Recognition of phosphoribosyl-ATP pyrophosphatase by a helical minibinder

The target, phosphoribosyl-ATP pyrophosphatase from Gammaproteobacteria: MKENKRSFIYDLETIINQRIAESDESSYTFQLISSGSGLMAKKLVEESAELAVASLEQPIKREELLWEAADLIYHLLVLMRANDISLDDISNELESRHHK

The starting binder, 80 residues long: SPIEQAIKDVKDVMEGVQTAIRPFEKLRKKSTKQLKENLEETNDKDLSAKNITAINVAIAAIAALQTLYAALQAILRALQ

The predicted pose of the binder on its target:
């Protein structure tokens, strides 16, 4: 069995799970999930547009592009965890597509 | 209620679609200005091509989002 050397994105997944379990009404993560599927979908639409625009601006500002990408990944993770889908599940799906 | 939740979800997505239009409008305006300035000064062909791409993508994105917003609005009226 390989030693698990994980990037922060797996730590972020753990943090999100903790926020769901704690049900802390002051937590932005919990507020997103408790408000329902519409709010999480709304945030994905908004953040996807911000990232797309950042990629088309001239000059491309690396800091802005990175910020929007991280923001989109965060909201994607919140949506996935709210539906009990893990990073491992996503990774397995992508791996399956690669071998076909 | 399930219907009340569906109405709220549609309204939330409509708001997201409408909000998503604004960064594309800003991109279109900024890229148009950059194209004009570039043509007047350095006439960098590669930069002009990128500006044109951004303008056209922004125009298409705005049109698609406006169409989606109108469709969602019709669905919302049907639910209410």
């Amino acid at each position: 069995m390989k030693e698990n050397k994980r990037s922060f994105i797996y730590d972020l997944e753990t943090i999100i799970n903790q926020r769901i379990a704690e049900s802390d009404e002051s937590s932005y993560t919990f507020q997103l999930i408790s408000s329902g599927s519409g709010l999480m979908a709304k945030k994905l639409v908004e953040e996807s547009a911000e990232l797309a625009v950042a990629s088309l601006e001239q000059p491309i500002k690396r800091e802005e592009l990175l910020w929007e990408a991280a923001d989109l990944i965060y909201h994607l993770l919140v949506l996935m965890r709210a539906n009990d889908i893990s990073l491992d599940d996503i990774s397995n799906e992508l791996e399956s597509r690669h071998h076909k | 209620s399930p219907i009340e939740q569906a109405i709220k979800d549609v309204k939330d997505v409509m708001e997201g679609v409408q909000t998503a239009i604004r960064p594309f409008e800003k991109l279109r305006k900024k890229s148009t200005k950059q194209l004009k300035e570039n043509l007047e000064e350095t006439n960098d062909k590669d930069l002009s091509a990128k500006n044109i791409t951004a303008i056209n993508v922004a125009i298409a994105a705005i049109a698609a989002l406006q169409t989606l917003y109108a469709a969602l609005q019709a669905i919302l009226r049907a639910l209410q």

The site is a mostly helical stretch of the target from Ser35 to Gln58, where nonpolar side chains lie among the charges of Lys42, Glu46 and Glu50. The binder's first helix runs along it, while the second meets target Leu56 and Gln58. All structures and outcomes here are computed predictions, untested by experiment. Each design is made from the current lead, initially the starting binder, and all mutations are in the binder.

Design 1. Thr19→Tyr/Ala20→Leu enlarges two first-helix residues: the threonine rests against target Glu46, and the alanine grazes target Val45 and Ala49. The predicted interaction loses strength against the current lead. No reliable bound arrangement emerges, possibly because the helices lie too close here for the added bulk.

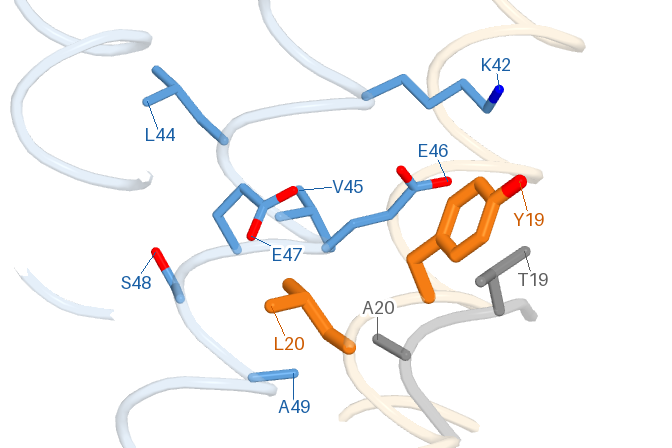
Thr19→Tyr/Ala20→Leu laid onto the earlier pose near target Val45, Glu46 and Ala49, with old side chains gray, new ones orange and target residues blue. Dashes in these pictures mark polar contacts in a single prediction; the text follows the consensus of the predictions, so the two can differ.

Design 2. Asp9→Arg/Val57→Leu replaces an aspartate hydrogen-bonded to the backbone of target Gly38 and a second-helix valine touching target Leu56. The variant is predicted to be a worse binder than the current lead, and its placement is uncertain. A carboxylate can accept a hydrogen bond from a backbone amide whereas arginine's side chain cannot, which may contribute.

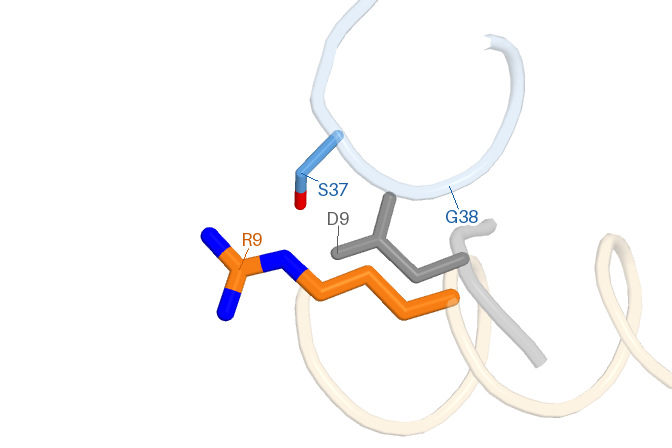
Asp9→Arg beside target Ser37 and Gly38.

Design 3. Gly16→Gln/Leu27→Asn alters a glycine that skims target Lys42, Val45 and Glu46, and a leucine seated on target Val53, Leu56 and Glu57. The pair weakens computed affinity, leaving no dependable contacts to inspect. Glutamine may crowd the interface, or asparagine may cover the nonpolar patch poorly.

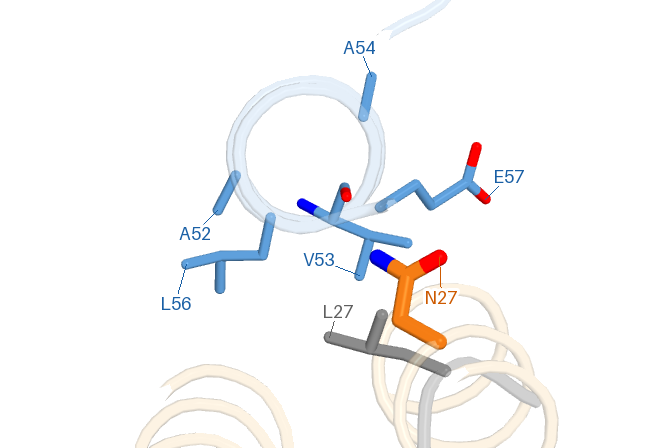
Leu27→Asn laid onto the earlier pose near target Val53, Leu56 and Glu57.

Design 4. Val13→Asn/Gln34→Asn/Ala54→Gln involves both helices. Val13 brushes target Gly38 and Ala41, Gln34 hydrogen-bonds to the backbone of target Gln58, and Ala54 just reaches target Leu56. Predicted binding is diminished, and the complex is poorly defined. The shorter amide at position 34 might miss its partner, though any of the three could be responsible.

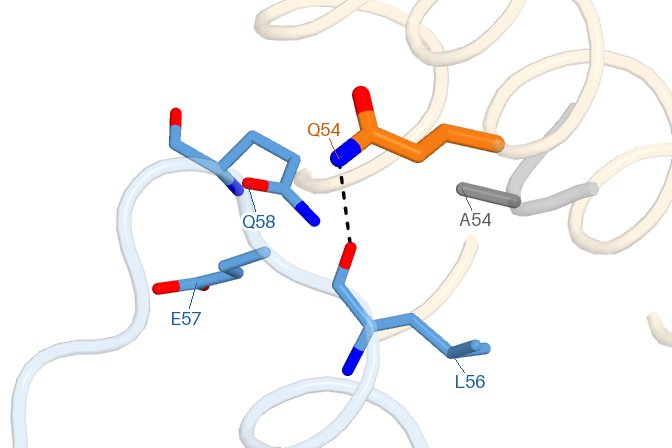
Ala54→Gln near target Leu56, Glu57 and Gln58.

Design 5. Asp12→Gln/Leu27→Tyr changes the aspartate lying against target Gly38 and Leu39, and the leucine over target Val53, Leu56 and Glu57. When the pair is introduced into the current lead, modelled binding is weakened. The new contacts are uncertain, but a rigid ring may fit poorly in the leucine's place.

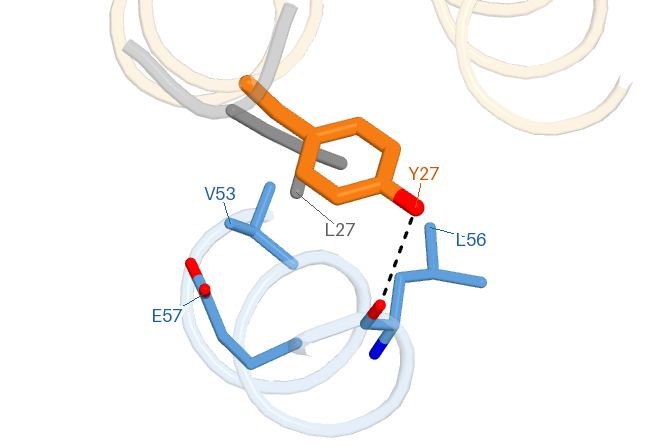
Leu27→Tyr with target Val53, Leu56 and Glu57.

Design 6. Val13→His/Glu15→Asp/Leu47→Gln affects, respectively, a light contact with target Gly38 and Ala41, a salt bridge to target Lys42 and packing against target Gln58. Expected affinity stands below that of the current lead, and the binder cannot be placed reliably. Aspartate keeps the charge at position 15 but may lack the reach.

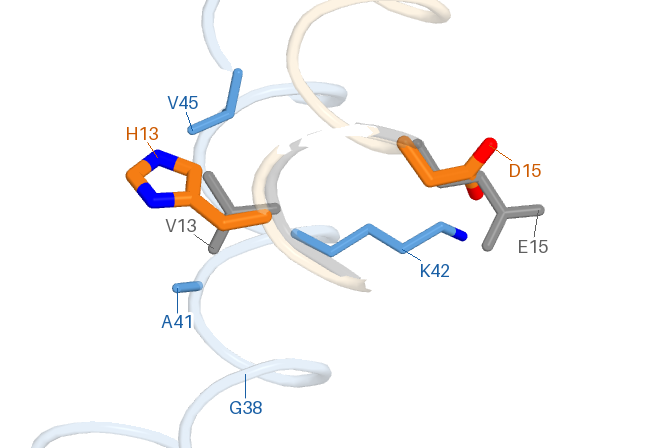
Val13→His/Glu15→Asp near target Gly38, Ala41, Lys42 and Val45.

Design 7. Pro2→Lys/Asp12→Tyr replaces a proline with no lasting target contact and the aspartate on target Gly38 and Leu39. The predicted interaction gains strength, and this design becomes the current lead. Tyr12 keeps both contacts and adds target Lys42, although binder Lys8 loses its hydrogen bond to the backbone of target Ser35. The ring's broader packing may help, but an indirect effect of Lys2, which has no steady partner, cannot be excluded.

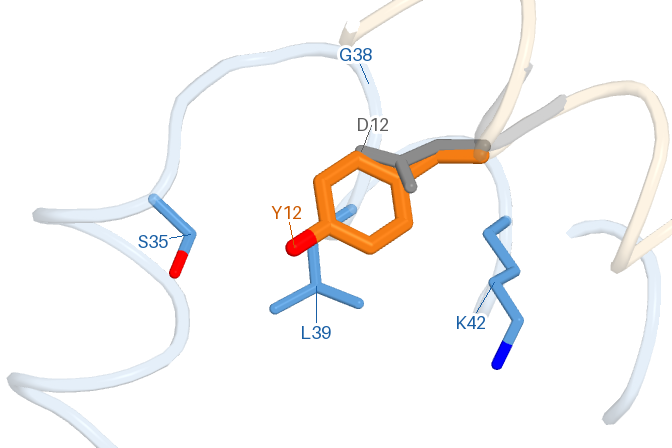
Asp12→Tyr among target Ser35, Gly38, Leu39 and Lys42.

Design 8. Tyr12→Asp/Leu65→Asn takes the ring off target Gly38, Leu39 and Lys42 and changes a second-helix leucine outside the interface. The variant is modelled as a worse binder than the current lead, with no trustworthy bound position. Lost ring packing could matter, as could asparagine's poor ability to support a helix.

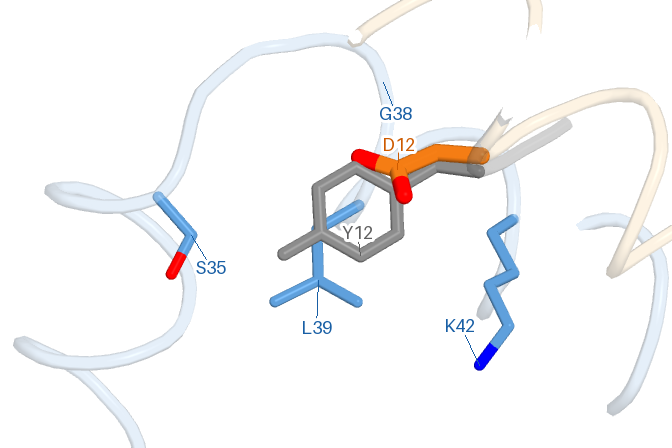
Tyr12→Asp with target Ser35, Gly38, Leu39 and Lys42.

Design 9. Asp9→Glu/Pro23→Glu lengthens the side chain bonded to target Gly38 and replaces a proline resting on target Glu50 and Val53. The pair weakens predicted affinity. Glu9 still touches target Gly38 but loses the hydrogen bond, and Glu23 brings a negative charge close to target Glu50. These costs plausibly outweigh a new hydrogen bond from binder Thr19 to target Glu46.

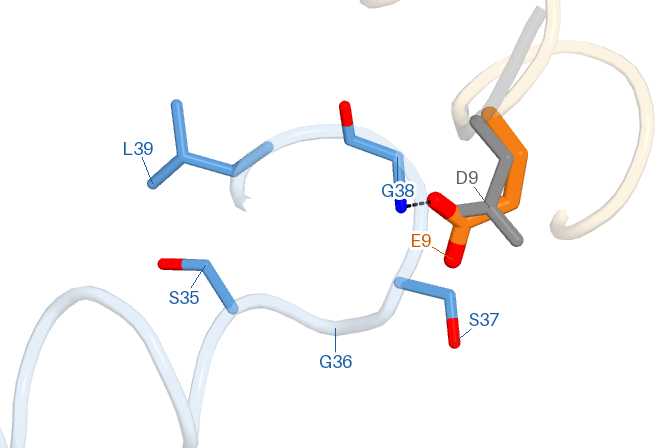
Asp9→Glu beside target Ser35 through Leu39.

Design 10. Asp9→Gln/Ala20→Trp changes the same hydrogen-bonding aspartate and the alanine near target Val45 and Ala49. Computed binding is diminished, and the docking is unresolved. Position 9 may need aspartate's particular geometry, or tryptophan may overfill the space at position 20.

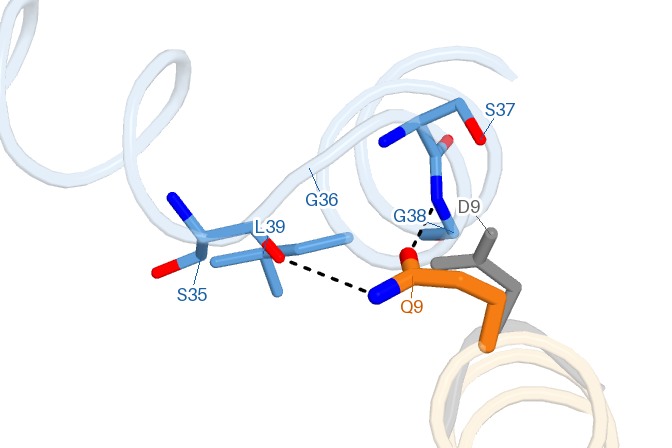
Asp9→Gln beside target Ser35 through Leu39.

Design 11. Lys30→Phe/Ala54→Glu replaces a lysine near the like charge of target Lys61 and the alanine bordering target Leu56. With both introduced, predicted binding is greatly weakened. No credible complex is available to explain the drop, though any relief of repulsion appears insufficient.

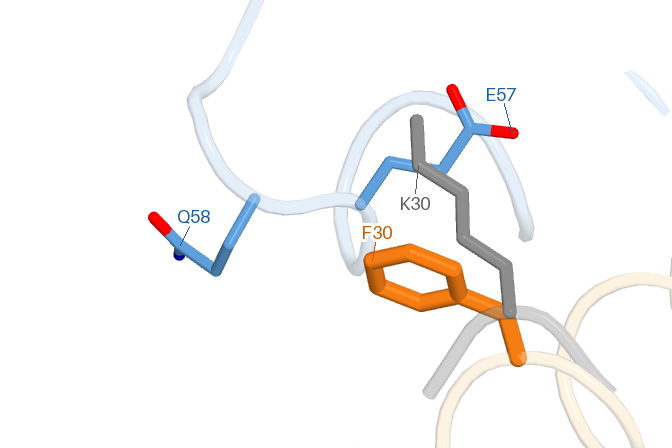
Lys30→Phe near target Glu57 and Gln58.

Design 12. Tyr12→Phe/Leu27→Tyr removes the hydroxyl from the ring on target Gly38, Leu39 and Lys42, and exchanges the leucine on target Val53, Leu56 and Glu57. Modelled affinity stands far below that of the current lead, and the binding geometry is uncertain. Tyr27 also appears in design 5, which casts suspicion on it without clearing Phe12.

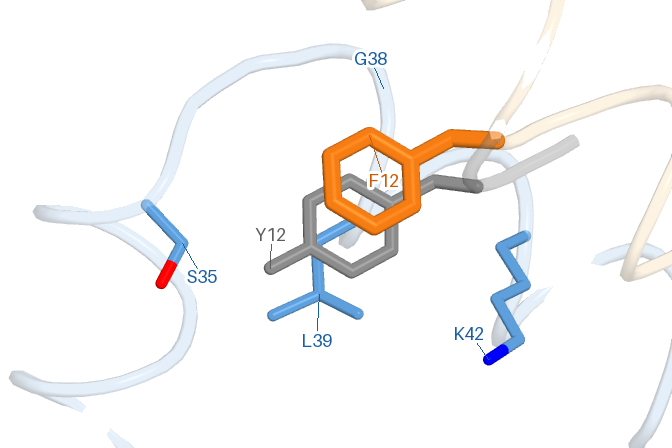
Tyr12→Phe among target Ser35, Gly38, Leu39 and Lys42.

Design 13. Phe24→Leu/Lys50→Tyr/Asn51→Ala replaces a ring covering target Ala49, Ala52 and Val53, a lysine lying along target Gln58 and an asparagine grazing that same residue. The predicted interaction loses much strength against the current lead. The new contacts cannot be assigned, but leucine may cover less of the nonpolar surface than phenylalanine does.

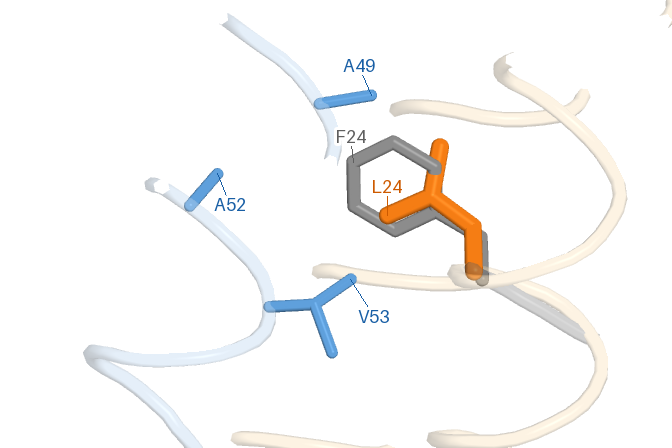
Phe24→Leu with target Ala49, Ala52 and Val53.

Design 14. Leu27→Phe/Leu47→Ile/Val57→His changes three aliphatic residues that together cover target Val53, Leu56, Glu57 and Gln58. The variant is expected to be a far worse binder than the current lead and finds no convincing placement. The altered shapes, or histidine's polarity, may disrupt packing around target Leu56.

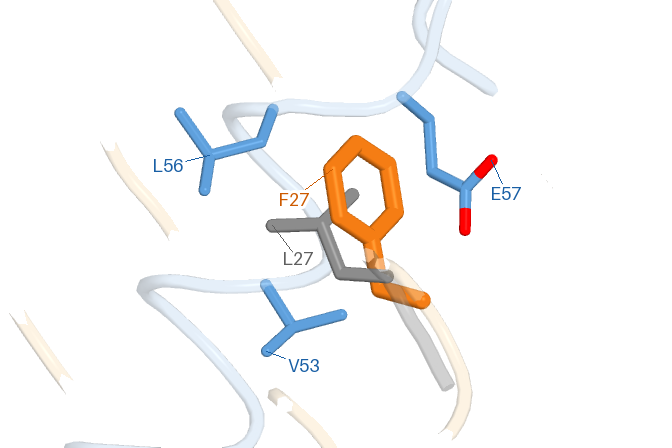
Leu27→Phe with target Val53, Leu56 and Glu57.

Design 15. Phe24→Leu/Leu27→Ile alters the two side chains spanning the patch from target Ala49 to Glu57. The pair weakens computed affinity and leaves the bound structure in doubt. Both replacements are nonpolar, which suggests that size or shape matters at one or both positions.

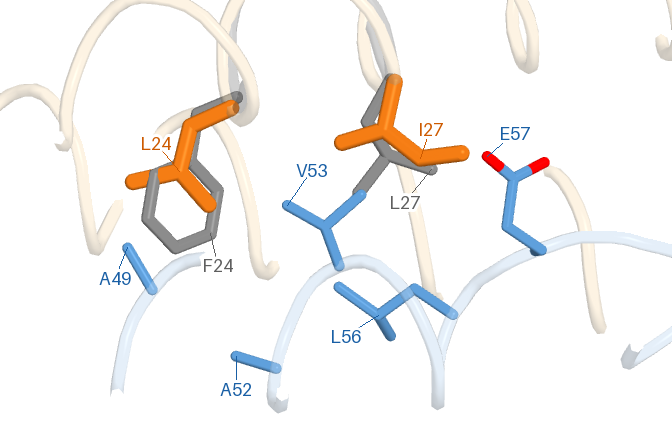
Phe24→Leu/Leu27→Ile near target Ala49, Ala52, Val53, Leu56 and Glu57.

Design 16. Tyr12→Asp/Pro23→Leu replaces the ring on target Gly38, Leu39 and Lys42 and the proline on target Glu50 and Val53. Predicted binding is greatly enhanced, making this the current lead, with Lys2 retained. Leu23 lies against target Ala49 and Glu50, Asp12 touches target Gly38 and Leu39, and binder Lys8 regains its bond to target Ser35. Leucine offers nonpolar packing and the helix-supporting backbone hydrogen that proline lacks. It is the likelier cause, since Tyr12→Asp also accompanies a loss in design 8, but it is not tested alone.

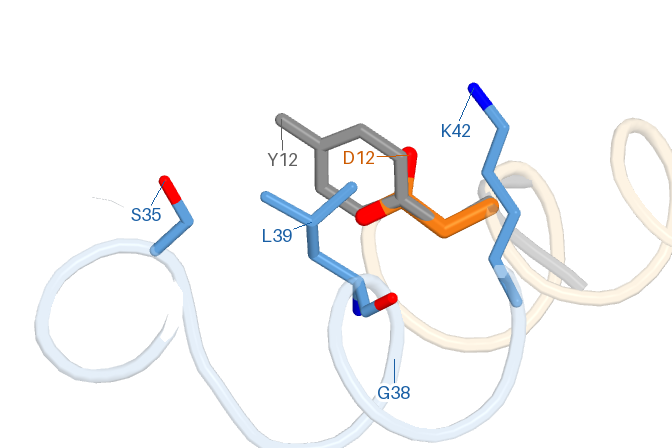
Tyr12→Asp beside target Ser35, Gly38, Leu39 and Lys42.

Design 17. Asn38→Asp/Thr42→Lys puts charges at two first-helix positions without persistent target contacts. When they are introduced, modelled binding is essentially unchanged, and the current lead stays. Neither new residue engages the target, which probably explains the result, although binder Phe24 loses contact with target Ala49.

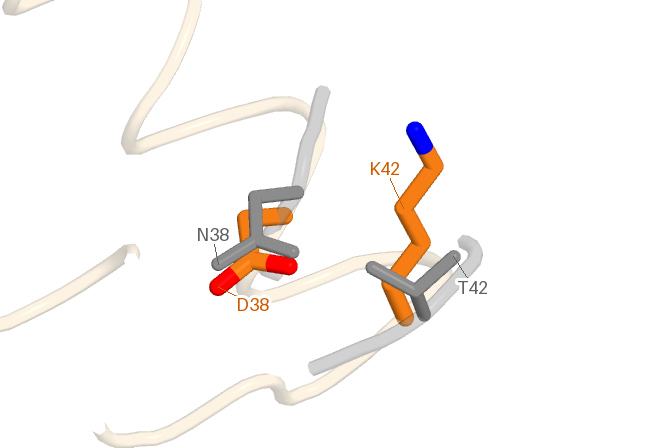
Asn38→Asp/Thr42→Lys, with no target residue near enough to be drawn.

Design 18. Lys2→Ala/Thr42→Lys/Leu68→Trp changes three residues that lack steady partners on the target. Predicted affinity stands above that of the current lead, and all three are kept. Trp68 reaches from the second helix to target Val45, while the other two remain unengaged. Covering that valine with a large ring is the likeliest explanation, though the mutations are not separated.

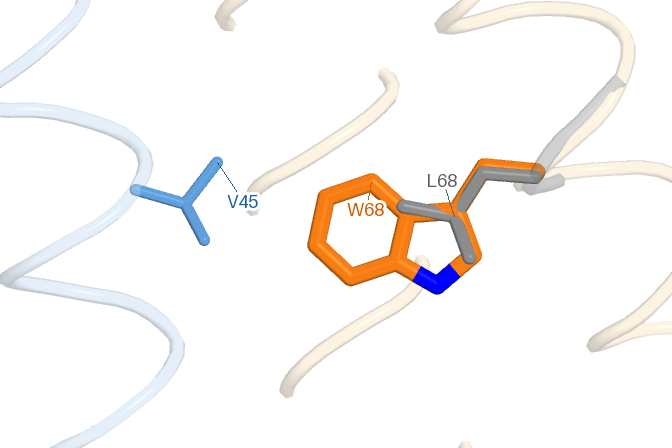
Leu68→Trp with target Val45.

Design 18 is the best overall and is predicted to bind far better than the starting binder. It carries Pro2→Ala/Pro23→Leu/Thr42→Lys/Leu68→Trp, with position 12 back at its original aspartate.

The final sequence: SAIEQAIKDVKDVMEGVQTAIRLFEKLRKKSTKQLKENLEEKNDKDLSAKNITAINVAIAAIAALQTWYAALQAILRALQ

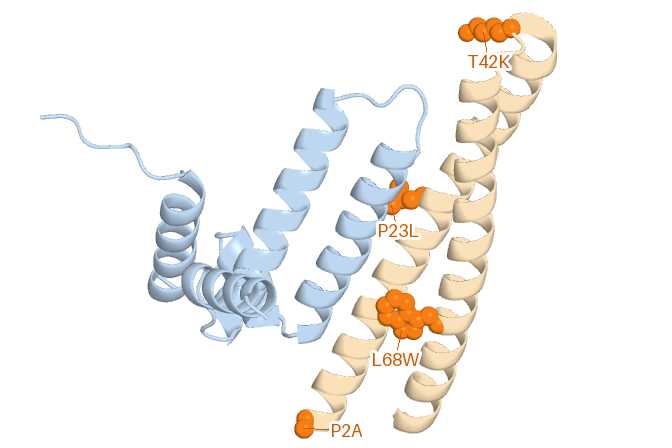
The final complex, with the target pale blue, the binder pale orange and side chains that differ from the start as orange spheres.

The predictions favor a binder with a nonpolar center held between polar anchors. At one end, binder Gln5 and Lys8 hydrogen-bond to the backbone of target Ser35, and the short carboxylate of binder Asp9 to that of target Gly38. Position 12 accommodates aspartate or tyrosine, depending on its companions. Binder Glu15 pairs with target Lys42, binder Thr19 bonds to target Glu46, and at the far end binder Gln34 holds the backbone of target Gln58, flanked by binder Leu47 and Lys50.

In the center, the favored binder residues are Leu23, aromatic Phe24 and Leu27 over target Ala49, Val53 and Leu56, compact Ala54 and Val57 against target Leu56, and a large Trp68 reaching target Val45. The predictions disfavor proline or negative charge at binder position 23, extra bulk at 16, 20, 54 and 57, and the replacements tried for Asp9, Phe24 and Leu27. Because every design combines mutations, these preferences remain inferences, firmest where several substitutions point the same way.